# A helical minibinder against an ABM domain-containing protein

The starting design was a 75-residue minibinder that faced its target, an ABM domain-containing protein, mainly through helix 2.

Target sequence: MTTGTTTTVELTRFKVPADRADELLQARPAMIADFRADREGFLDAQLIRVDDETWLDVVWWRSSEDFAASREKGANLPGIKAFFAPIAELVSAEEGVTSDHIPGREISPPPVR

Starting design: MTAKEILEQKLEEIYDGYLAGRMTAEDVRRAVFRAGMDFMDAVEDAGGSDEEQAEAARLAVLAYADALDFLKANQ

Co-folded model of the target and the binder:
């Protein structure tokens, strides 16, 4: 067992009207750039579309404290605000801690050409 | 009126609408989220400092969390 293998995971479920899905997706790169620049402890994020209007955003943090600090800042930067603009409703927000990571298959990045 | 007073007035109207049966729980969640976004924009547009804009973002998050608690208590 290693104490360095756990991370904090933010899970945010929300609704976006189907005709604004492209706006949400177009705003995502700038939102991630703002997180990289402004959110200490931000590790990674995966945006998941659950159905036509339902989305799940999974964000990995170094620690619960880093996530809490980010939450206190809220939508303080333009890319973050633009990502929130098409959101009609925040359905749920949860915090978890990873317990393991056992890959089903190793995945290599594509060769750079 | 200050941006914060406008937010507080909007929240009161939303909660009154819910209790009066004019709004569904979904209507409340959507309206409170939009009111928080509008509040943050108003603080920025008025030339709020970084600290004032950060506080506005925090208050918007709290307003939404409070709305969820209100809906849960009134099911």
């Amino acid at each position: 067992m290693t104490t360095g293998t756990t991370t904090t995971v933010e899970l945010t479920r929300f609704k976006v009207p189907a005709d604004r899905a492209d706006e949400l997706l177009q705003a995502r790169p700038a939102m991630i750039a703002d997180f990289r620049a402004d959110r200490e402890g931000f590790l990674d994020a995966q945006l998941i579309r659950v159905d036509d209007e339902t989305w799940l955003d999974v964000v990995w943090w170094r620690s619960s404290e880093d996530f809490a600090a980010s939450r206190e800042k809220g939508a303080n930067l333009p890319g973050i605000k633009a990502f929130f603009a098409p959101i009609a409703e925040l359905v749920s927000a949860e915090e978890g801690v990873t317990s393991d990571h056992i890959p089903g298959r190793e995945i290599s990045p594509p060769p750079v050409r | 009126m200050t941006a914060k007073e406008i937010l507080e007035q909007k929240l009161e109207e939303i909660y009154d609408g819910y209790l009066a049966g004019r709004m569904t729980a979904e209507d409340v969640r959507r309206a409170v989220f939009r009111a928080g976004m509008d509040f943050m924009d108003a603080v920025e547009d008025a030339g709020g400092s970084d600290e004032e804009q950060a506080e506005a973002a925090r208050l918007a998050v709290l307003a939404y969390a409070d709305a969820l608690d209100f809906l849960k208590a009134n099911q």

Binder Phe33 and Met37 rested on Phe84 in a target helix, with Phe33 also reaching Ile87 and Leu90. Binder Arg29 formed a salt bridge with Glu89 on a target strand, while Asp41 and Glu44 paired with target Lys81. All structures and binding effects here are computed and would need experimental confirmation.

## 1. R30Y

R30Y was computed to be strongly unfavorable relative to the starting design, the initial baseline. Arg30, on binder helix 2, had lain against target Glu89, whereas the variant could not be placed reliably. Removing a positive charge beside this carboxylate may have been responsible.

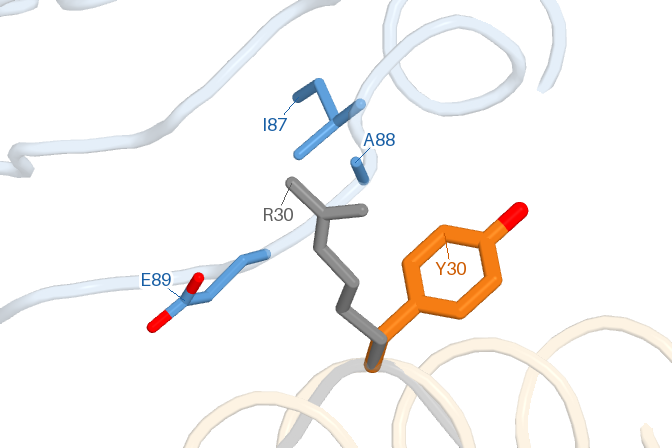
R30Y overlaid on the baseline pose near target Ile87, Ala88 and Glu89, with the old side chain gray, the new one orange and target residues blue. These views use one predicted model apiece and draw its polar contacts as dashes; some don't hold up in repeat predictions, and the text doesn't count them.

## 2. E44D

With E44D, the modelled interface deteriorated sharply. Binder Glu44 had formed a salt bridge with target Lys81, and no dependable arrangement emerged after the mutation. Aspartate keeps the charge but is one methylene shorter, suggesting that reach mattered.

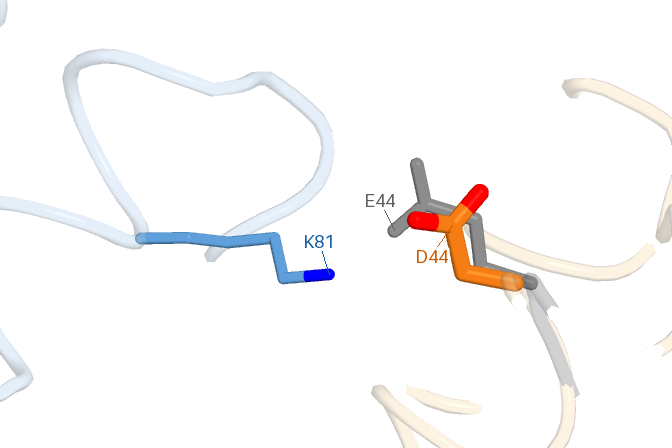
E44D superimposed on the baseline pose beside target Lys81.

## 3. M37V

M37V was computed to be unfavorable. Binder Met37 had leaned on target Phe84, and the variant's placement was uncertain. Short, branched valine probably could not cover the ring as well, and it is also less suited to a helix.

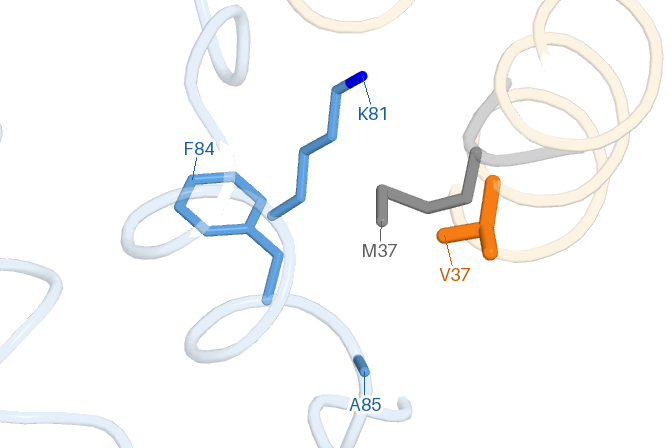
M37V with target Lys81, Phe84 and Ala85.

## 4. E26L

E26L made the modelled interface deteriorate greatly. Glu26, on binder helix 2, had sat near the like charge of target Glu89, yet removing this apparent repulsion left the complex poorly defined. The contacts did not explain the result.

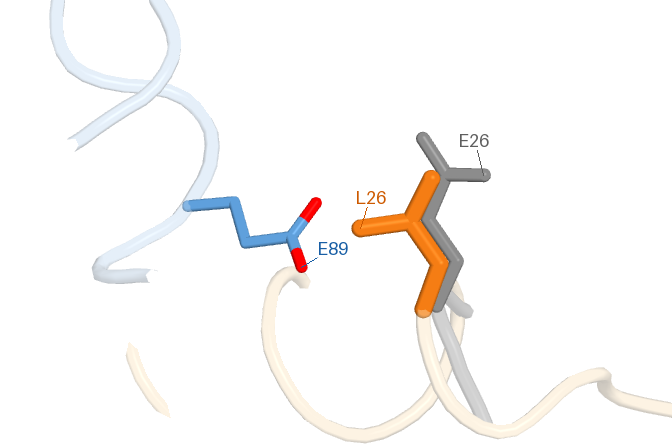
E26L laid onto the baseline pose near target Glu89.

## 5. R58V

R58V was computed to be highly unfavorable. Arg58, on binder helix 3, had only grazed target Glu72, but the variant had no trustworthy orientation. So slight a contact explained little, although valine's low helix propensity may have contributed.

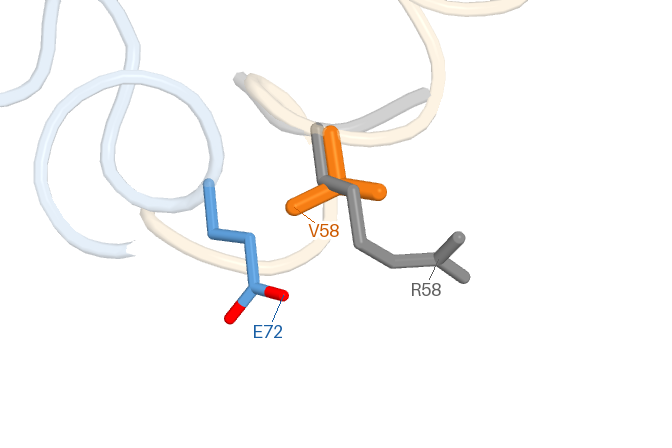
R58V overlaid on the baseline pose beside target Glu72.

## 6. R34F

The modelled interface deteriorated severely with R34F. Arg34, on binder helix 2, had hydrogen-bonded to the backbone of target Ile87. A phenyl ring cannot donate that bond, which may be why the variant found no convincing position.

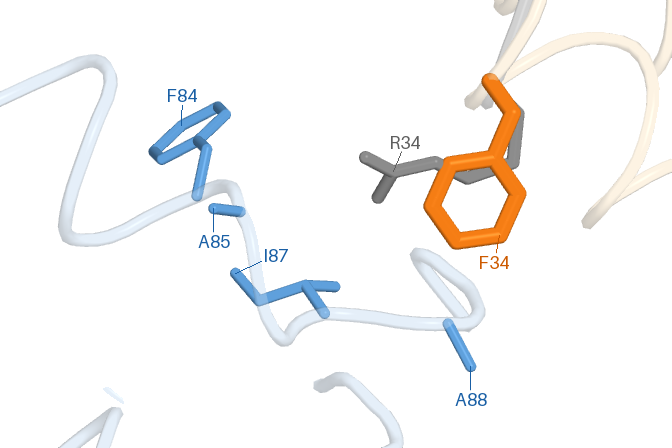
R34F superimposed on the baseline pose with target Phe84, Ala85, Ile87 and Ala88.

## 7. A65Y

A65Y was computed to be strongly favorable and became the baseline. Ala65, on binder helix 3, had made no persistent contact, whereas tyrosine reached Arg71 in a target helix and Ala93 in a strand. The large ring probably buried surface that a methyl group had left uncovered.

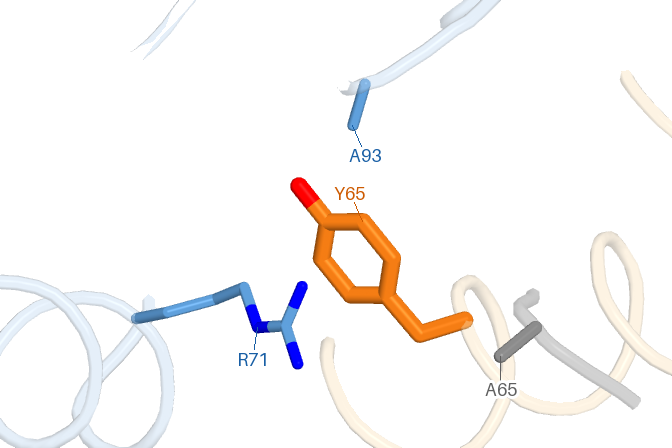
A65Y with target Arg71 and Ala93.

## 8. R29Q

On the A65Y baseline, R29Q caused the modelled interface to deteriorate sharply. Arg29, on binder helix 2, had lain along target Glu89 and Val91 and formed a salt bridge with the former. The variant could not be positioned with confidence, plausibly because shorter, neutral glutamine cannot sustain that charge pair.

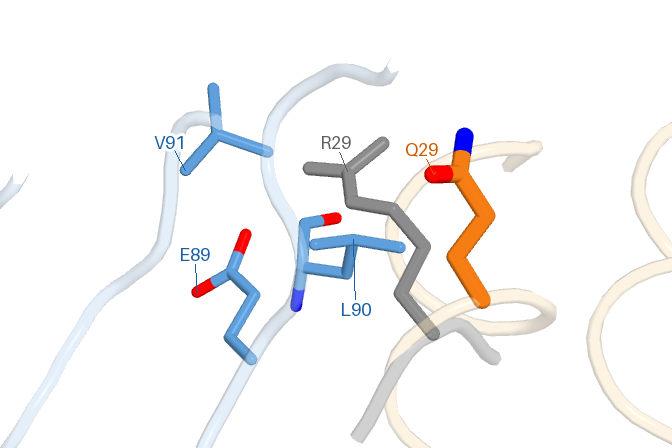
R29Q with target Glu89, Leu90 and Val91.

## 9. Y64M

Y64M improved the modelled interface and joined A65Y in the baseline. Tyr64, on binder helix 3, had rested on target Leu90 and hydrogen-bonded to its backbone, while methionine only brushed Phe84 and Leu90.

Elsewhere, binder Tyr65 and Leu68 gained contact with target Leu90, and binder Phe33 met target Ala88 as binder Arg30 left it. Binder Arg34 also lost its proximity to the like-charged target Arg20. A slimmer, flexible side chain may have let its neighbors settle more closely.

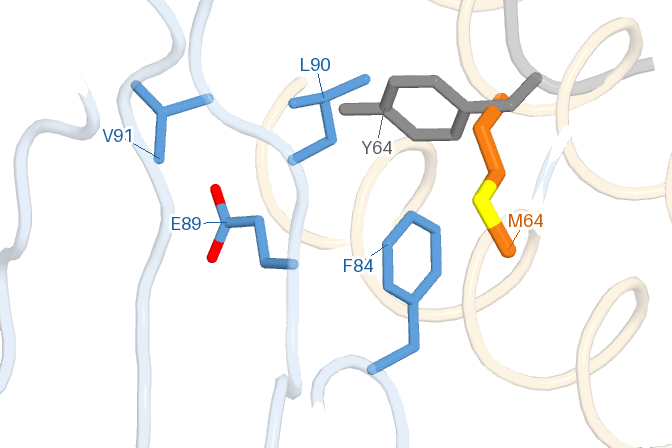
Y64M with target Phe84, Glu89, Leu90 and Val91.

## 10. Y65F

Y65F was computed to be about neutral, so the baseline kept tyrosine. Both rings lay against target Arg71, Leu90 and Ala93, suggesting that the hydroxyl contributed little.

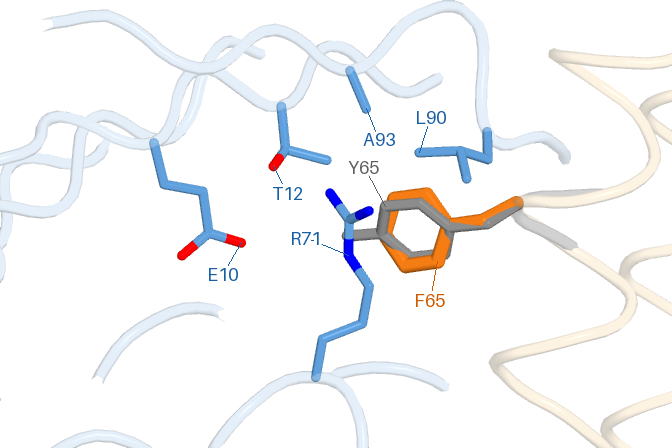
Y65F with target Glu10, Thr12, Arg71, Leu90 and Ala93.

## 11. M40E

With M40E, the modelled interface deteriorated. Met40, on binder helix 2, had covered Ala75 in a target loop, whereas glutamate made only glancing contact with Ala75 and Lys81. Binder Met37 also lost target Phe84, and binder Glu44 lost its salt bridge to Lys81. A carboxylate seemed a poor replacement for nonpolar packing.

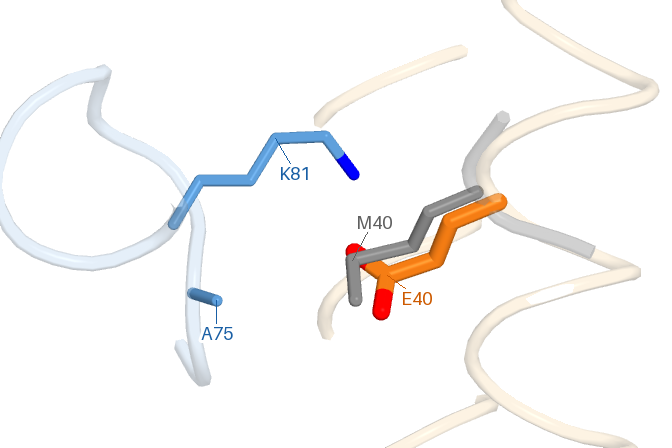
M40E beside target Ala75 and Lys81.

## 12. A57G

A57G was computed to be favorable and was carried forward with Y64M and A65Y. Ala57, on binder helix 3, had pressed against target Ala75 and Asn76, while glycine formed a backbone-to-backbone hydrogen bond with Ala75. Binder Met37, Met40 and Ala54 gained contacts with target Ala85, Lys81 and Asn76, respectively. Glycine usually costs helix stability, but removing the methyl group probably allowed a closer approach to the loop.

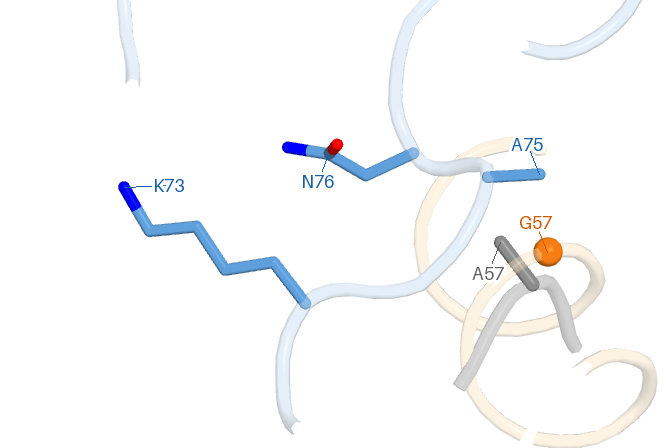
A57G with target Lys73, Ala75 and Asn76.

## 13. E26R

E26R left the modelled interface about as good as before and was not retained. Arginine replaced the like-charge pairing with target Glu89 by a salt bridge. Binder Arg29 and Arg30 already engaged that carboxylate, so another partner may have added little.

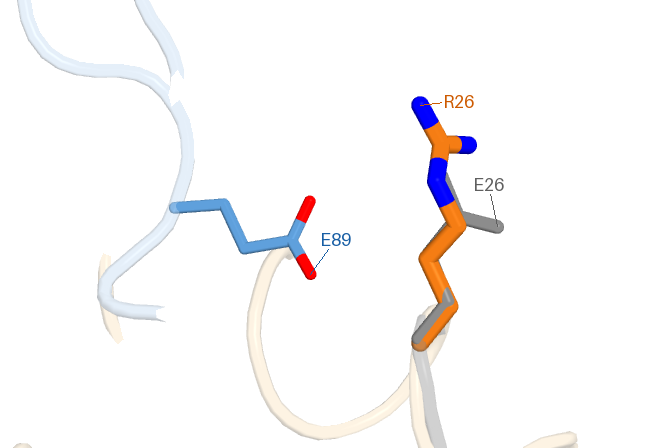
E26R beside target Glu89.

## 14. E26H

E26H was computed to be essentially neutral, and Glu26 stayed. Histidine hydrogen-bonded to target Glu89 in place of the apparent repulsion. Polarity may have mattered more here than charge, although leucine had been tried on an earlier baseline.

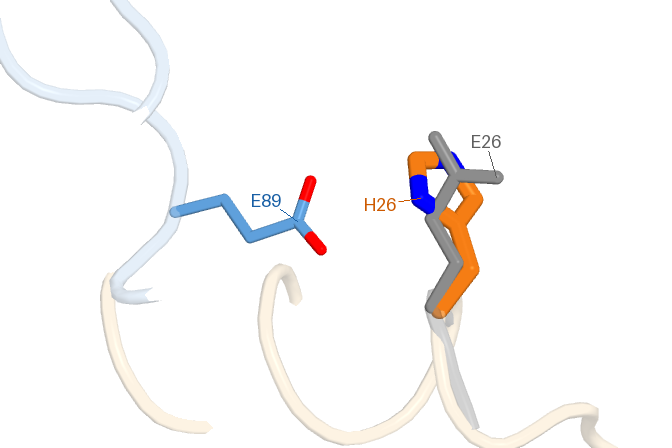
E26H beside target Glu89.

## 15. Y65F with Gly57

On the baseline containing Gly57, Y65F again had little computed effect and was not adopted. Contacts with target Arg71, Leu90 and Ala93 persisted, supporting the inference that the ring was the useful feature.

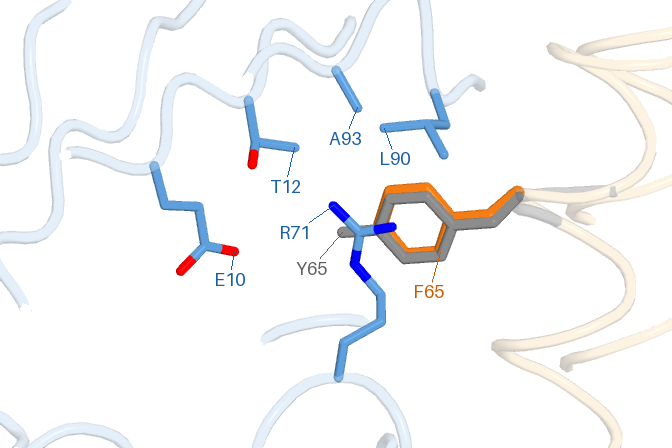
Y65F among target Glu10, Thr12, Arg71, Leu90 and Ala93.

## 16. M40E with Gly57

On the same baseline, M40E was computed to be strongly unfavorable. Methionine's packing against target Ala75 and Lys81 gave way to a salt bridge with Lys81, which also gained a backbone hydrogen bond involving binder Gln53. However, binder Phe33 and Met37 both lost target Phe84, and Met37 lost Ala85. The new polar contacts apparently could not repay the lost hydrophobic burial.

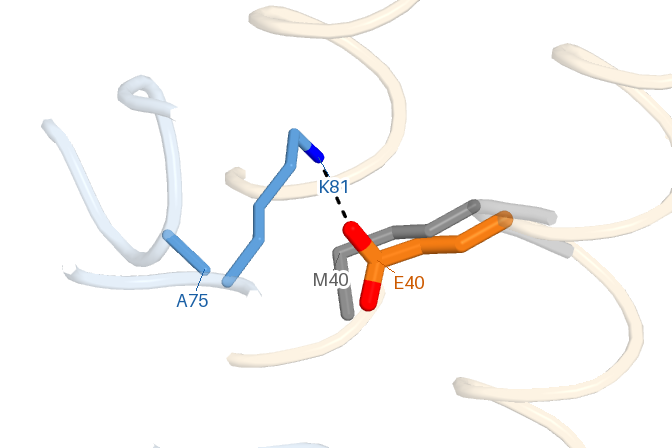
M40E with target Ala75 and Lys81.

## 17. R58H

R58H was computed to be roughly neutral, leaving the baseline unchanged. Histidine preserved arginine's contact with target Glu72 and added a hydrogen bond to its backbone. Either polar side chain seemed able to serve at this position.

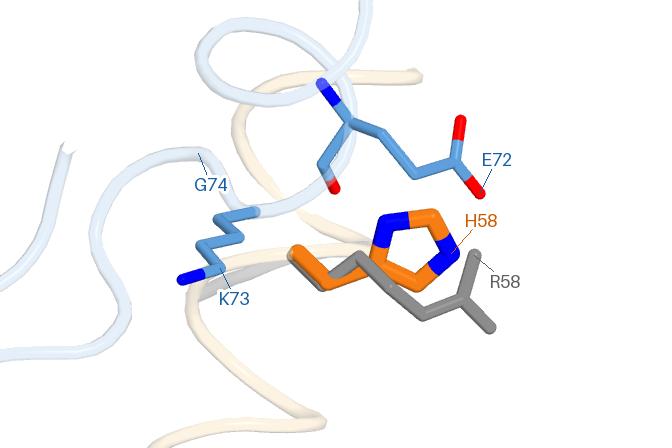
R58H with target Glu72, Lys73 and Gly74.

## 18. M40Y

With M40Y, the modelled interface neither improved nor deteriorated appreciably, so methionine remained. Tyrosine kept the contacts with target Ala75 and Lys81 and hydrogen-bonded to the Ala75 backbone, while binder Met37 shifted from target Ala85 to Lys81. Unlike glutamate, the ring probably supplied enough nonpolar surface to replace methionine.

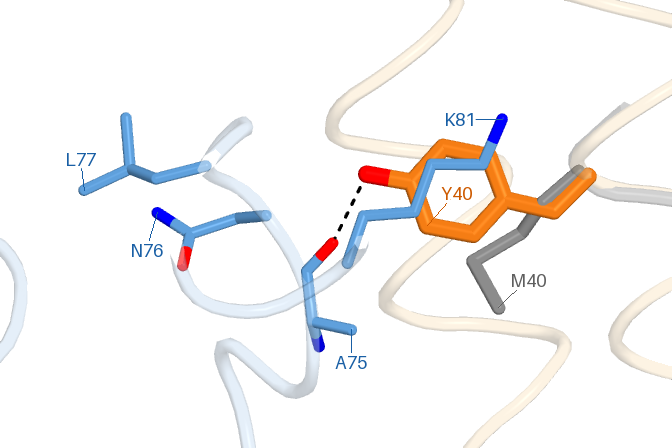
M40Y with target Ala75, Asn76, Leu77 and Lys81.

## The final design and the target's preferences

The best design combined A57G, Y64M and A65Y, and was computed to be far more favorable than the start.

Final design: MTAKEILEQKLEEIYDGYLAGRMTAEDVRRAVFRAGMDFMDAVEDAGGSDEEQAEAGRLAVLAMYDALDFLKANQ

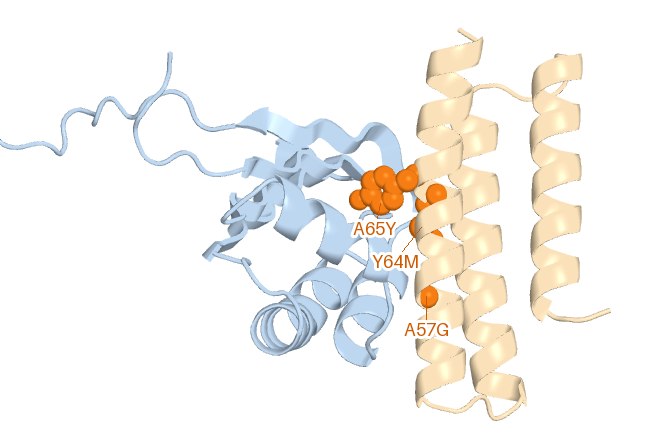
The final complex, with the target pale blue, the binder pale orange and the side chains that differ from the start shown as orange spheres.

The predictions favor a hydrophobic center over target Phe84 and Leu90, supplied by binder Phe33, Met37, Val61, Met64 and Leu68. They prefer flexible methionine to tyrosine at binder position 64, and an aromatic ring at 65 to reach target Arg71, Leu90 and Ala93. Against the target's Ala75 loop, they favor glycine at 57 and a large, uncharged side chain at 40.

Around this center, the models favor complementary charges, with binder Arg29 and Arg30 facing target Glu89, and binder Asp41 and Glu44 facing target Lys81. Binder positions 26 and 58 tolerated the polar replacements tried. The predictions argue against leucine at 26, valine at 37 or 58, phenylalanine at 34, removing the charge at 29 or 30, and shortening Glu44. They also disfavor glutamate at 40, where even a new salt bridge came with lost packing on target Phe84.